# Side-chain changes in a minibinder for a Ruoffia DUF3224 protein

The target is a DUF3224 domain-containing protein from Ruoffia, possibly shown here as a single domain.

Target sequence: MLVSTTGKVKRDFKQNILTDNKDKVITVWNVSYEIRSKEITGTIEANYLTHQSEADVTPELIRGFAEFQGTIDGKQGSFTAQEDGRVQNNILKINGRIIDASEELSMLVGRYDYDGILSESVYEIDFDIEF

Starting binder: SKRKLNKKEEEELEEVERAARYLLQQVVFAKIMGMPEALPEMKKKLKEIQKLQKNFPDSDELNRKVERVKNAIKAFE

Predicted structure:
């Protein structure tokens, strides 16, 4: 089932430094999303690993996991996804693959795509999912 | 005026340089994530760094790093 949803998002992040050798930094970014759309209402807590340097301050790849809690099409529960992101021309594109789900979402399987560069407070997520 | 920094002042300079480097990374991360709502806090952090920068006017490295942050914030706006 293909679902494209748009809606309001509120986001925040924290930088957690894992390794710093002055020129090169490995970081875990904790990012929190509050999502509200017609189909989806909930929160996402994500942790992304990046490598950045003075010469390449924009990370090329972002990898991590996201945990959703909330409601999808009237079903309440949670899911965990493995996320990979690539930055090209200052545009972050994220692909998520659902690896676990719980409660009324327990049969949820599939994937989604999300662009990191959206207008303020508006997002678009494309889901390819089954319940 | 051009003077030699003592050990404490060198440590403080390193801390300010590190803060500027991390702030640059935060601005870039916020930009690629499409999070303009982070700009007010990042601008506040920049002002705090610029206050400390006044204690180290002869540090070309700190001046360059602060300028990179200013440019990154302007490009994001």
């Amino acid at each position: 089932m293909l679902v494209s949803t748009t809606g309001k998002v509120k986001r925040d992040f924290k930088q957690n430094i894992l390794t710093d050798n002055k020129d090169k930094v490995i970081t875990v970014w904790n990012v929190s999303y509050e999502i509200r759309s017609k189909e989806i209402t909930g929160t996402i807590e994500a942790n992304y690993l990046t490598h950045q340097s003075e010469a390449d301050v924009t990370p090329e790849l972002i990898r991590g996991f996201a945990e959703f809690q909330g409601t999808i099409d009237g079903k309440q529960g949670s899911f965990t996804a493995q996320e990979d992101g690539r930055v090209q021309n200052n545009i972050l594109k994220i692909n998520g693959r659902i690896i676990d789900a719980s409660e009324e979402l327990s049969m949820l399987v599939g994937r989604y795509d999300y662009d990191g560069i959206l207008s303020e407070s508006v997002y678009e997520i494309d889901f390819d999912i089954e319940f | 005026s051009k003077r030699k920094l003592n050990k404490k002042e060198e440590e403080e300079l390193e801390e300010v340089e590190r803060a500027a480097r991390y702030l640059l990374q935060q601005v870039v991360f916020a930009k690629i994530m499409g999070m303009p709502e982070a700009l007010p806090e990042m601008k506040k952090k920049l002002k705090e760094i610029q206050k400390l920068q006044k204690n180290f006017p002869d540090s070309d490295e700190l001046n360059r790093k602060v300028e990179r942050v200013k440019n990154a914030i302007k490009a994001f706006e």

None of these binders has been made or tested, so all structures and effects on binding are predictions.

## Round 1: M35F

M35F, in the loop after the binder's first helix, is expected to hurt badly. The original methionine rests against target loop residues R11, D12 and F13, whereas the phenylalanine variant has no reliable placement on the target. A flexible chain can probably follow this surface in a way a rigid ring cannot. The starting design remains the baseline.

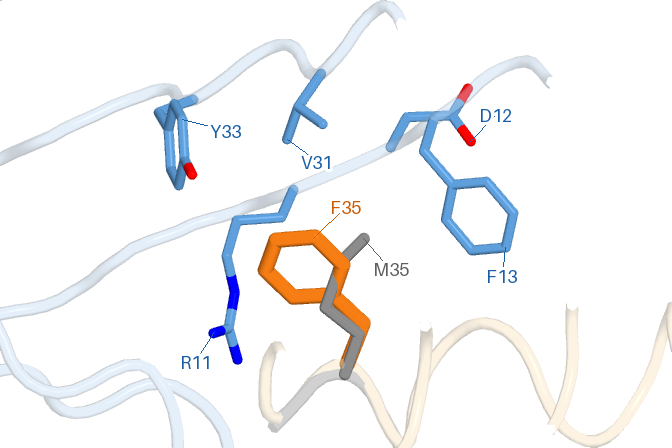
M35F overlaid on the earlier pose near target R11, D12 and F13, with the old side chain gray, the new one orange and target residues blue. Each close-up shows one of several predicted models, with close polar atoms joined by dashes; some don't hold up in repeat predictions, and the text doesn't count them.

## Round 2: M35W and R64N

With M35W in the loop and R64N in helix 3, predicted binding is much weaker. Again no convincing complex emerges. Binder R64 has no consistent target contact in the baseline, so suspicion falls on the bulky tryptophan replacing M35 beside target F13, although the pairing leaves this unproven. Both changes are dropped.

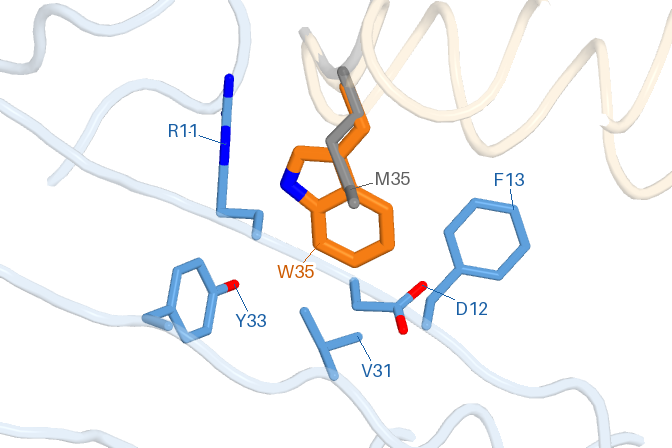
M35W overlaid on the earlier pose near target R11, D12 and F13.

## Round 3: R18K and Y22I

Together, the helix 1 changes R18K and Y22I are expected to hurt severely. Binder R18 only grazes target D20, but binder Y22 lies against target I17 and D20 and hydrogen-bonds to the latter. Isoleucine has neither the ring nor the hydroxyl, which may be why the variant finds no dependable pose. The two effects cannot be separated, and the baseline stands.

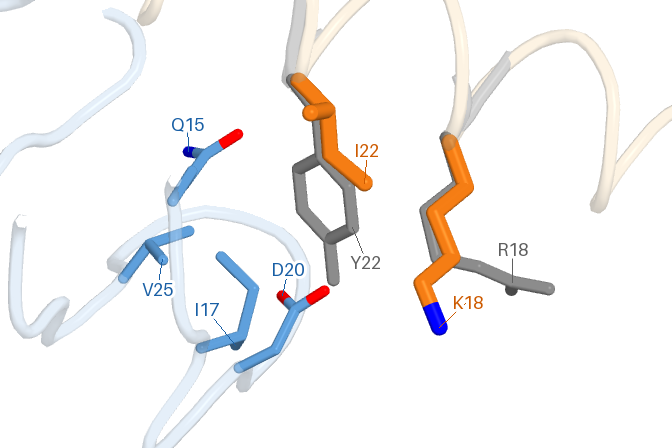
Y22I and R18K overlaid on the earlier pose near target Q15, I17, D20 and V25.

## Round 4: Q26I

Q26I, also in helix 1, makes predicted binding far weaker. The glutamine fits against target F13, Q15 and W29 and hydrogen-bonds to Q15. With isoleucine, the binder's position becomes uncertain. An aromatic neighborhood might seem to invite a hydrophobic residue, but branching close to the backbone may be the wrong shape here. Q26 stays.

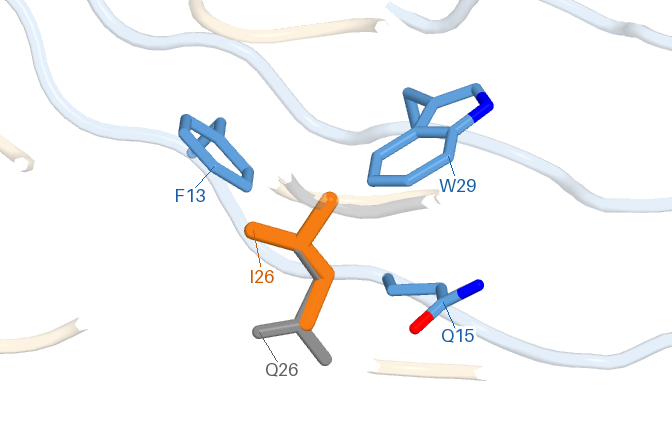
Q26I overlaid on the earlier pose near target F13, Q15 and W29.

## Round 5: Q26E and L52A

Pairing Q26E with L52A in helix 2 leaves predicted binding about the same. Glutamate keeps glutamine's shape and its packing with target F13 and W29, but loses contact with target Q15. Binder position 52 makes no lasting contact in either form.

Elsewhere, binder Q25 gives up its hydrogen bond to target Q15 and the backbone of binder Y22 gains one. Y22 also reaches target V25, and binder I32 forms a backbone hydrogen bond with target L92. Gains and losses appear to cancel, and neither change is kept.

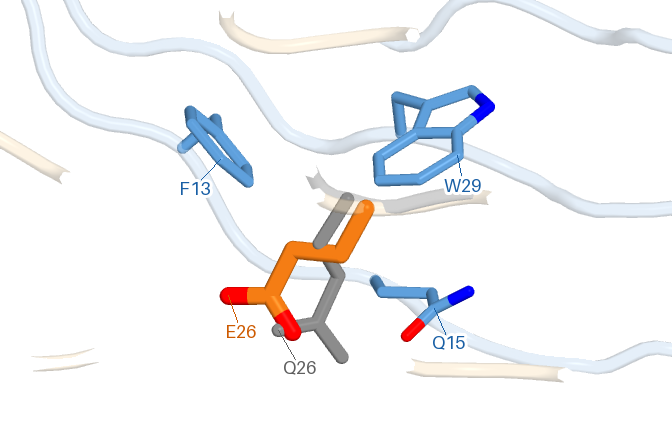
Q26E beside target F13, Q15 and W29.

## Round 6: M35Y

For M35Y, predicted binding is far weaker. The binder adopts a different pose, in which the tyrosine touches target I26 and hydrogen-bonds to target H51, away from methionine's site at target R11, D12 and F13. All three aromatic replacements have now fared poorly, suggesting that the original site does not accommodate a ring. M35 is retained.

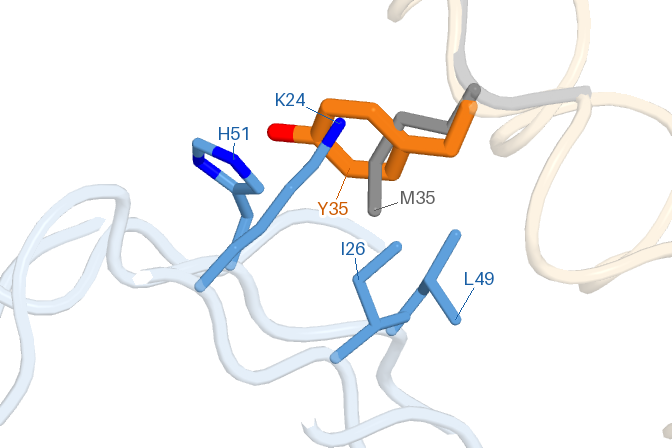
M35Y near target I26 and H51, with the old binder overlaid on the new pose.

## Round 7: Q25D and F29I

Changing helix 1 with both Q25D and F29I is expected to hurt greatly. In the baseline, binder Q25 hydrogen-bonds to target Q15 and sits against target V25, W29 and Q52, while binder F29 covers target F13, W29 and V31. The variant yields no trustworthy pose. Aspartate may put a charge in a sheltered spot, and isoleucine removes a ring from an aromatic cluster. Either could be responsible, and both are discarded.

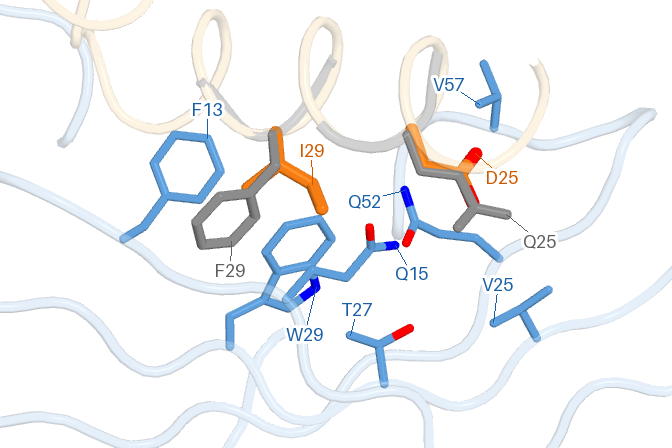
F29I and Q25D overlaid on the earlier pose near target F13, Q15, W29 and Q52.

## Round 8: A38G

A38G, in helix 2, has no appreciable effect on predicted binding. Alanine just brushes target F13, and glycine has no persistent contact. The methyl group seems to contribute little, and the baseline keeps A38.

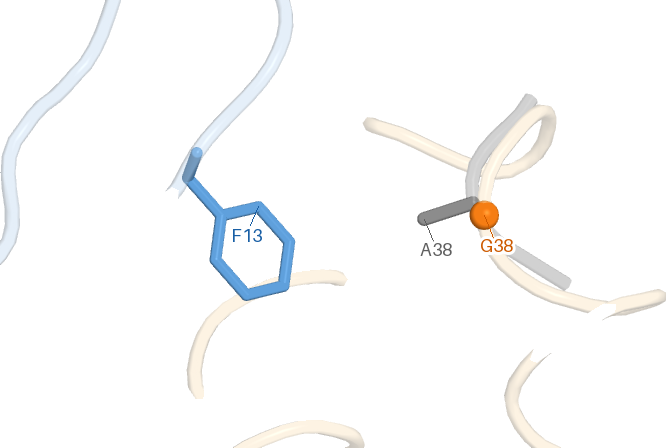
A38G beside target F13.

## Round 9: Q25N

Q25N is expected to help. Asparagine retains the neutral amide but is one carbon shorter. It gives up glutamine's hydrogen bond to target Q15 and its packing with target V25 and W29, staying against target Q52, to which its backbone now hydrogen-bonds.

Its neighbors gain: binder R21 meets target V25, the backbone of binder Y22 bonds to target Q15, and binder F29 reaches target T50. The shorter side chain may let helix 1 settle more snugly on the target's strands. Q25N enters the baseline.

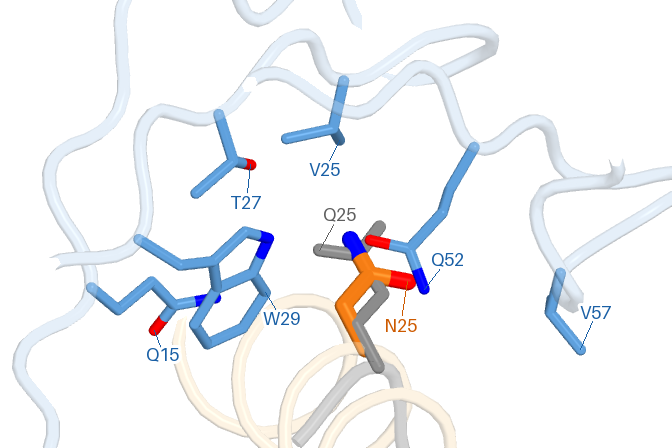
Q25N among target Q15, V25, W29 and Q52.

## Round 10: V28H

Predicted binding is weaker with V28H, in helix 1. Valine nestles against target loop residues V57 and T58. Histidine instead touches target D56 and T58, hydrogen-bonding to T58 and to the backbone of D56.

Meanwhile, binder L24 loses target V57, and binder R21 trades its packing on target K22 and V25 for A55. The larger polar ring seems to shift the helix, and the new hydrogen bonds apparently do not repay the lost packing. V28 stays.

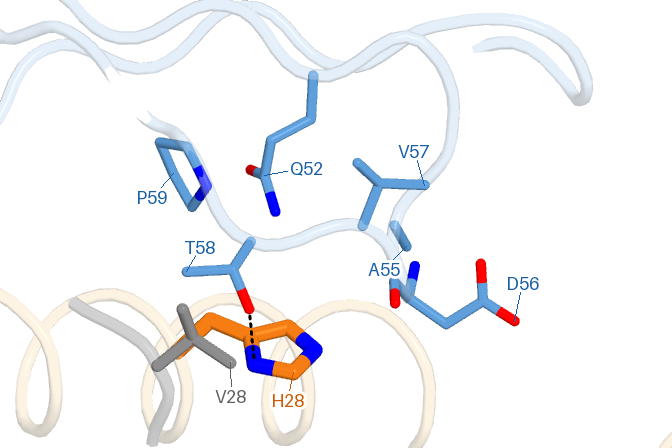
V28H beside target D56, V57 and T58.

## Round 11: N25A and A75K

N25A, combined with A75K in helix 3, is expected to hurt. Alanine only skims target Q15, W29, Q52 and A55, without the hold that N25 has on Q52. Binder L24 and V28 slip from target V57 toward D56, and binder F29 loses target T50.

Binder position 75 has no regular target contact before or after. The likelier explanation is therefore that alanine is too small at 25, though this is not isolated. The baseline is unchanged.

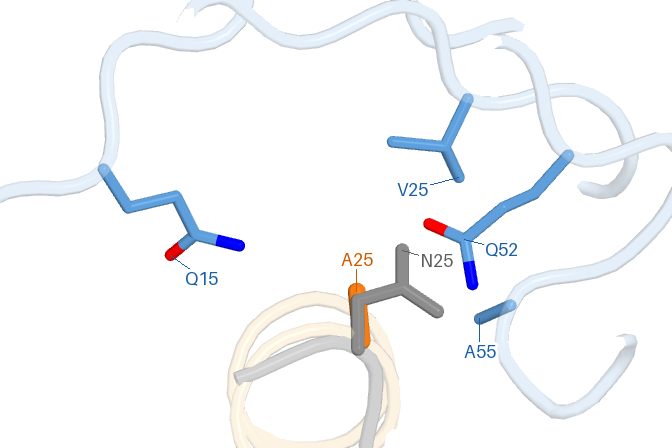
N25A near target Q15, V25, Q52 and A55.

## Round 12: Q26E and E41R

With Q26E and the helix 2 change E41R, predicted binding is stronger. Binder position 26 exchanges its contact and hydrogen bond with target Q15 for packing on target F13, while keeping W29. Binder E41 has no stable partner, but arginine forms a salt bridge with target D12.

Reversing the charge near an acidic residue is a plausible source of the gain, especially as the round 5 pair containing Q26E was neutral. However, E41R is never tried alone. Both changes join Q25N in the baseline.

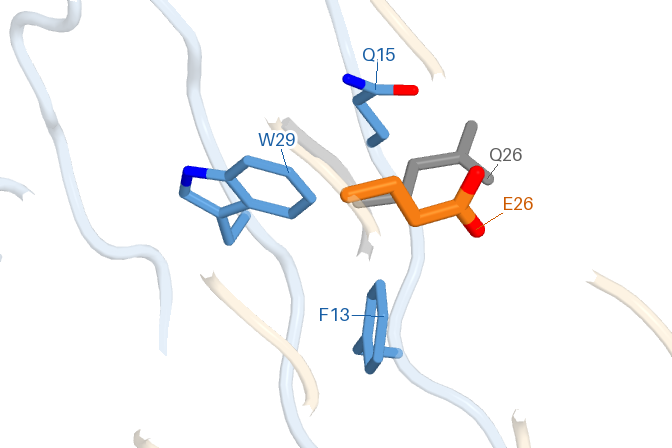
Q26E beside target F13, Q15 and W29.

## Round 13: V28L and K65I

V28L plus K65I in helix 3 makes predicted binding much weaker. Leucine keeps valine's contact with target V57 but loses T58, and isoleucine removes the salt bridge between binder K65 and target E54. Binder R21 also leaves target K22 and V25, and binder Y22 loses target V25.

New packing by binder N25 on target W29 and by binder E26 on target Q15 does not compensate. Extra bulk at 28 and lost charge at 65 may both matter. Neither change is kept.

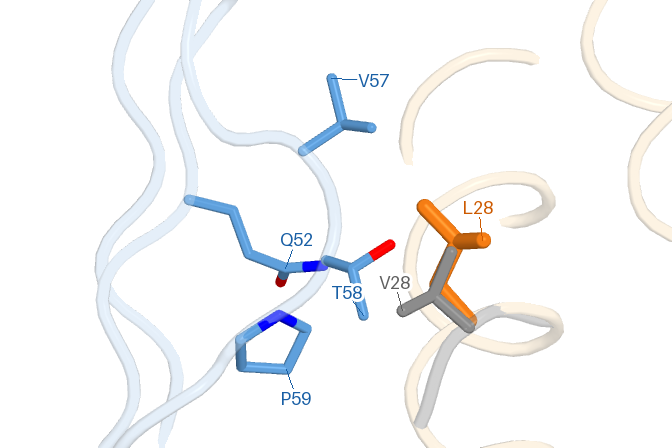
V28L beside target V57, T58 and P59.

## Round 14: K65V

On its own, K65V is expected to hurt. Valine cannot replace lysine's salt bridge to target E54 and makes no sustained contact. Binder R21 and Y22 lose the same packing as in round 13, although binder N25 gains hydrogen bonds to target Q15 and T27. This suggests that the charge pair from helix 3 helps position helix 1 as well. K65 remains.

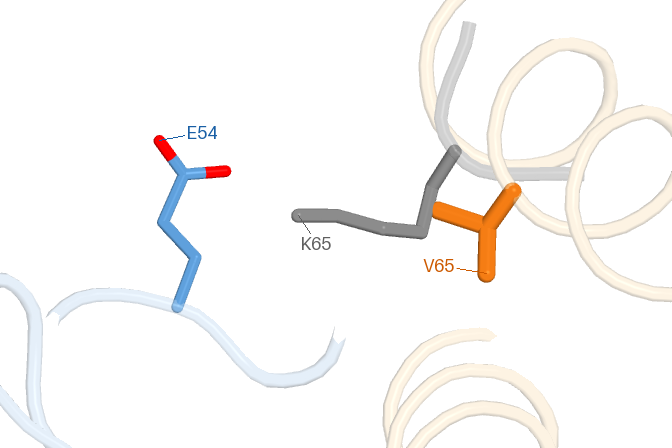
K65V beside target E54.

## Round 15: Y22N

Predicted binding becomes far weaker with Y22N. The backbone hydrogen bond to target Q15 survives, but tyrosine's packing on target I17, D20 and V25 disappears, as does its hydrogen bond to D20. Binder R21 loses its packing on target K22 and V25, and binder L24 moves from target V57 to D56.

Taken with round 3, this suggests the site needs tyrosine's reach, broad face and polar tip. The baseline keeps Y22.

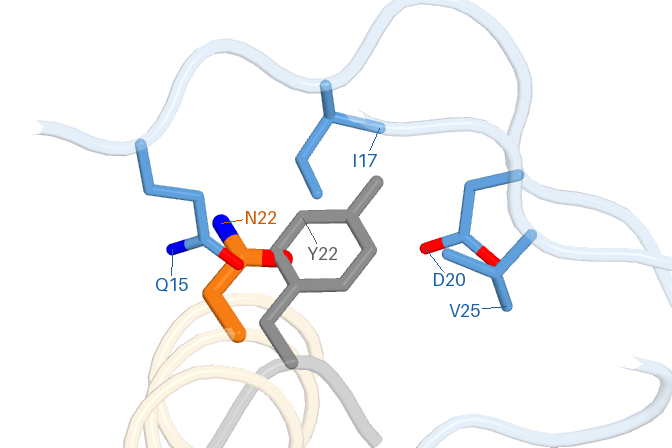
Y22N near target Q15, I17, D20 and V25.

## Round 16: E26R and R41L

E26R together with R41L is expected to hurt. Arginine at binder position 26 keeps target F13 and W29 and adds a hydrogen bond to target Q15, but leucine at 41 forfeits the salt bridge to target D12. Binder Y22 also loses target V25, and binder L24 loses target V57. The result fits a useful role for R41, though arginine at 26 could itself disturb the fit. Both changes are set aside.

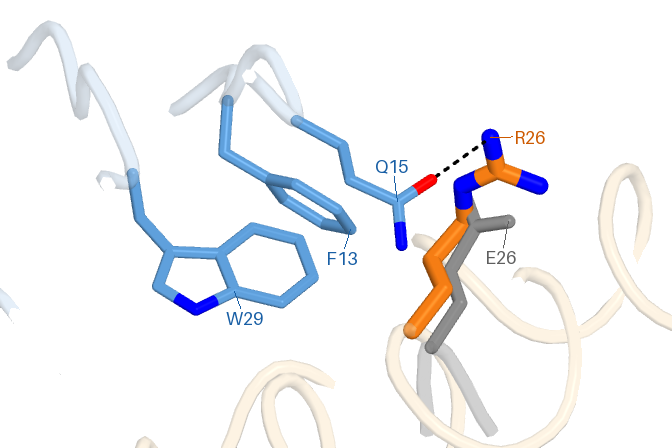
E26R beside target F13, Q15 and W29.

## The final design

The best design is the round 12 baseline, carrying Q25N, Q26E and E41R. Its predicted binding is much stronger than that of the starting binder, and its interface is modelled with confidence.

Final binder: SKRKLNKKEEEELEEVERAARYLLNEVVFAKIMGMPEALPRMKKKLKEIQKLQKNFPDSDELNRKVERVKNAIKAFE

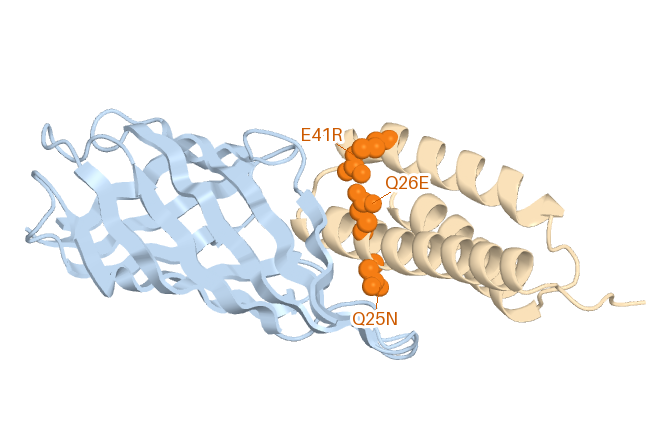
The final complex, with the target pale blue, the binder pale orange and side chains that differ from the start as orange spheres.

## What this target wants

The predictions favor a closely fitted helix 1. They prefer tyrosine at binder position 22, across target I17, D20 and V25, and the short amide of asparagine at 25, against target Q52. Position 26 takes unbranched glutamate or glutamine beside target W29, and 28 suits compact valine against target V57 and T58. Binder F29 lies on target F13, W29 and V31, though it is never changed alone. In the following loop, flexible M35 is preferred beside target D12 and F13.

Around this core, the predictions favor positive side chains facing the target's acids: binder K65 with target E54 and, less certainly, binder R41 with target D12. Binder R21 also pairs with target D20, and binder R64 and R68 with E54.

They disfavor aromatic rings at 35, isoleucine at 26, smaller residues at 22, larger ones at 28 and hydrophobic replacements at 65. Added hydrogen bonds are not expected to be worthwhile when they cost helix 1 its packing on target V25 and V57.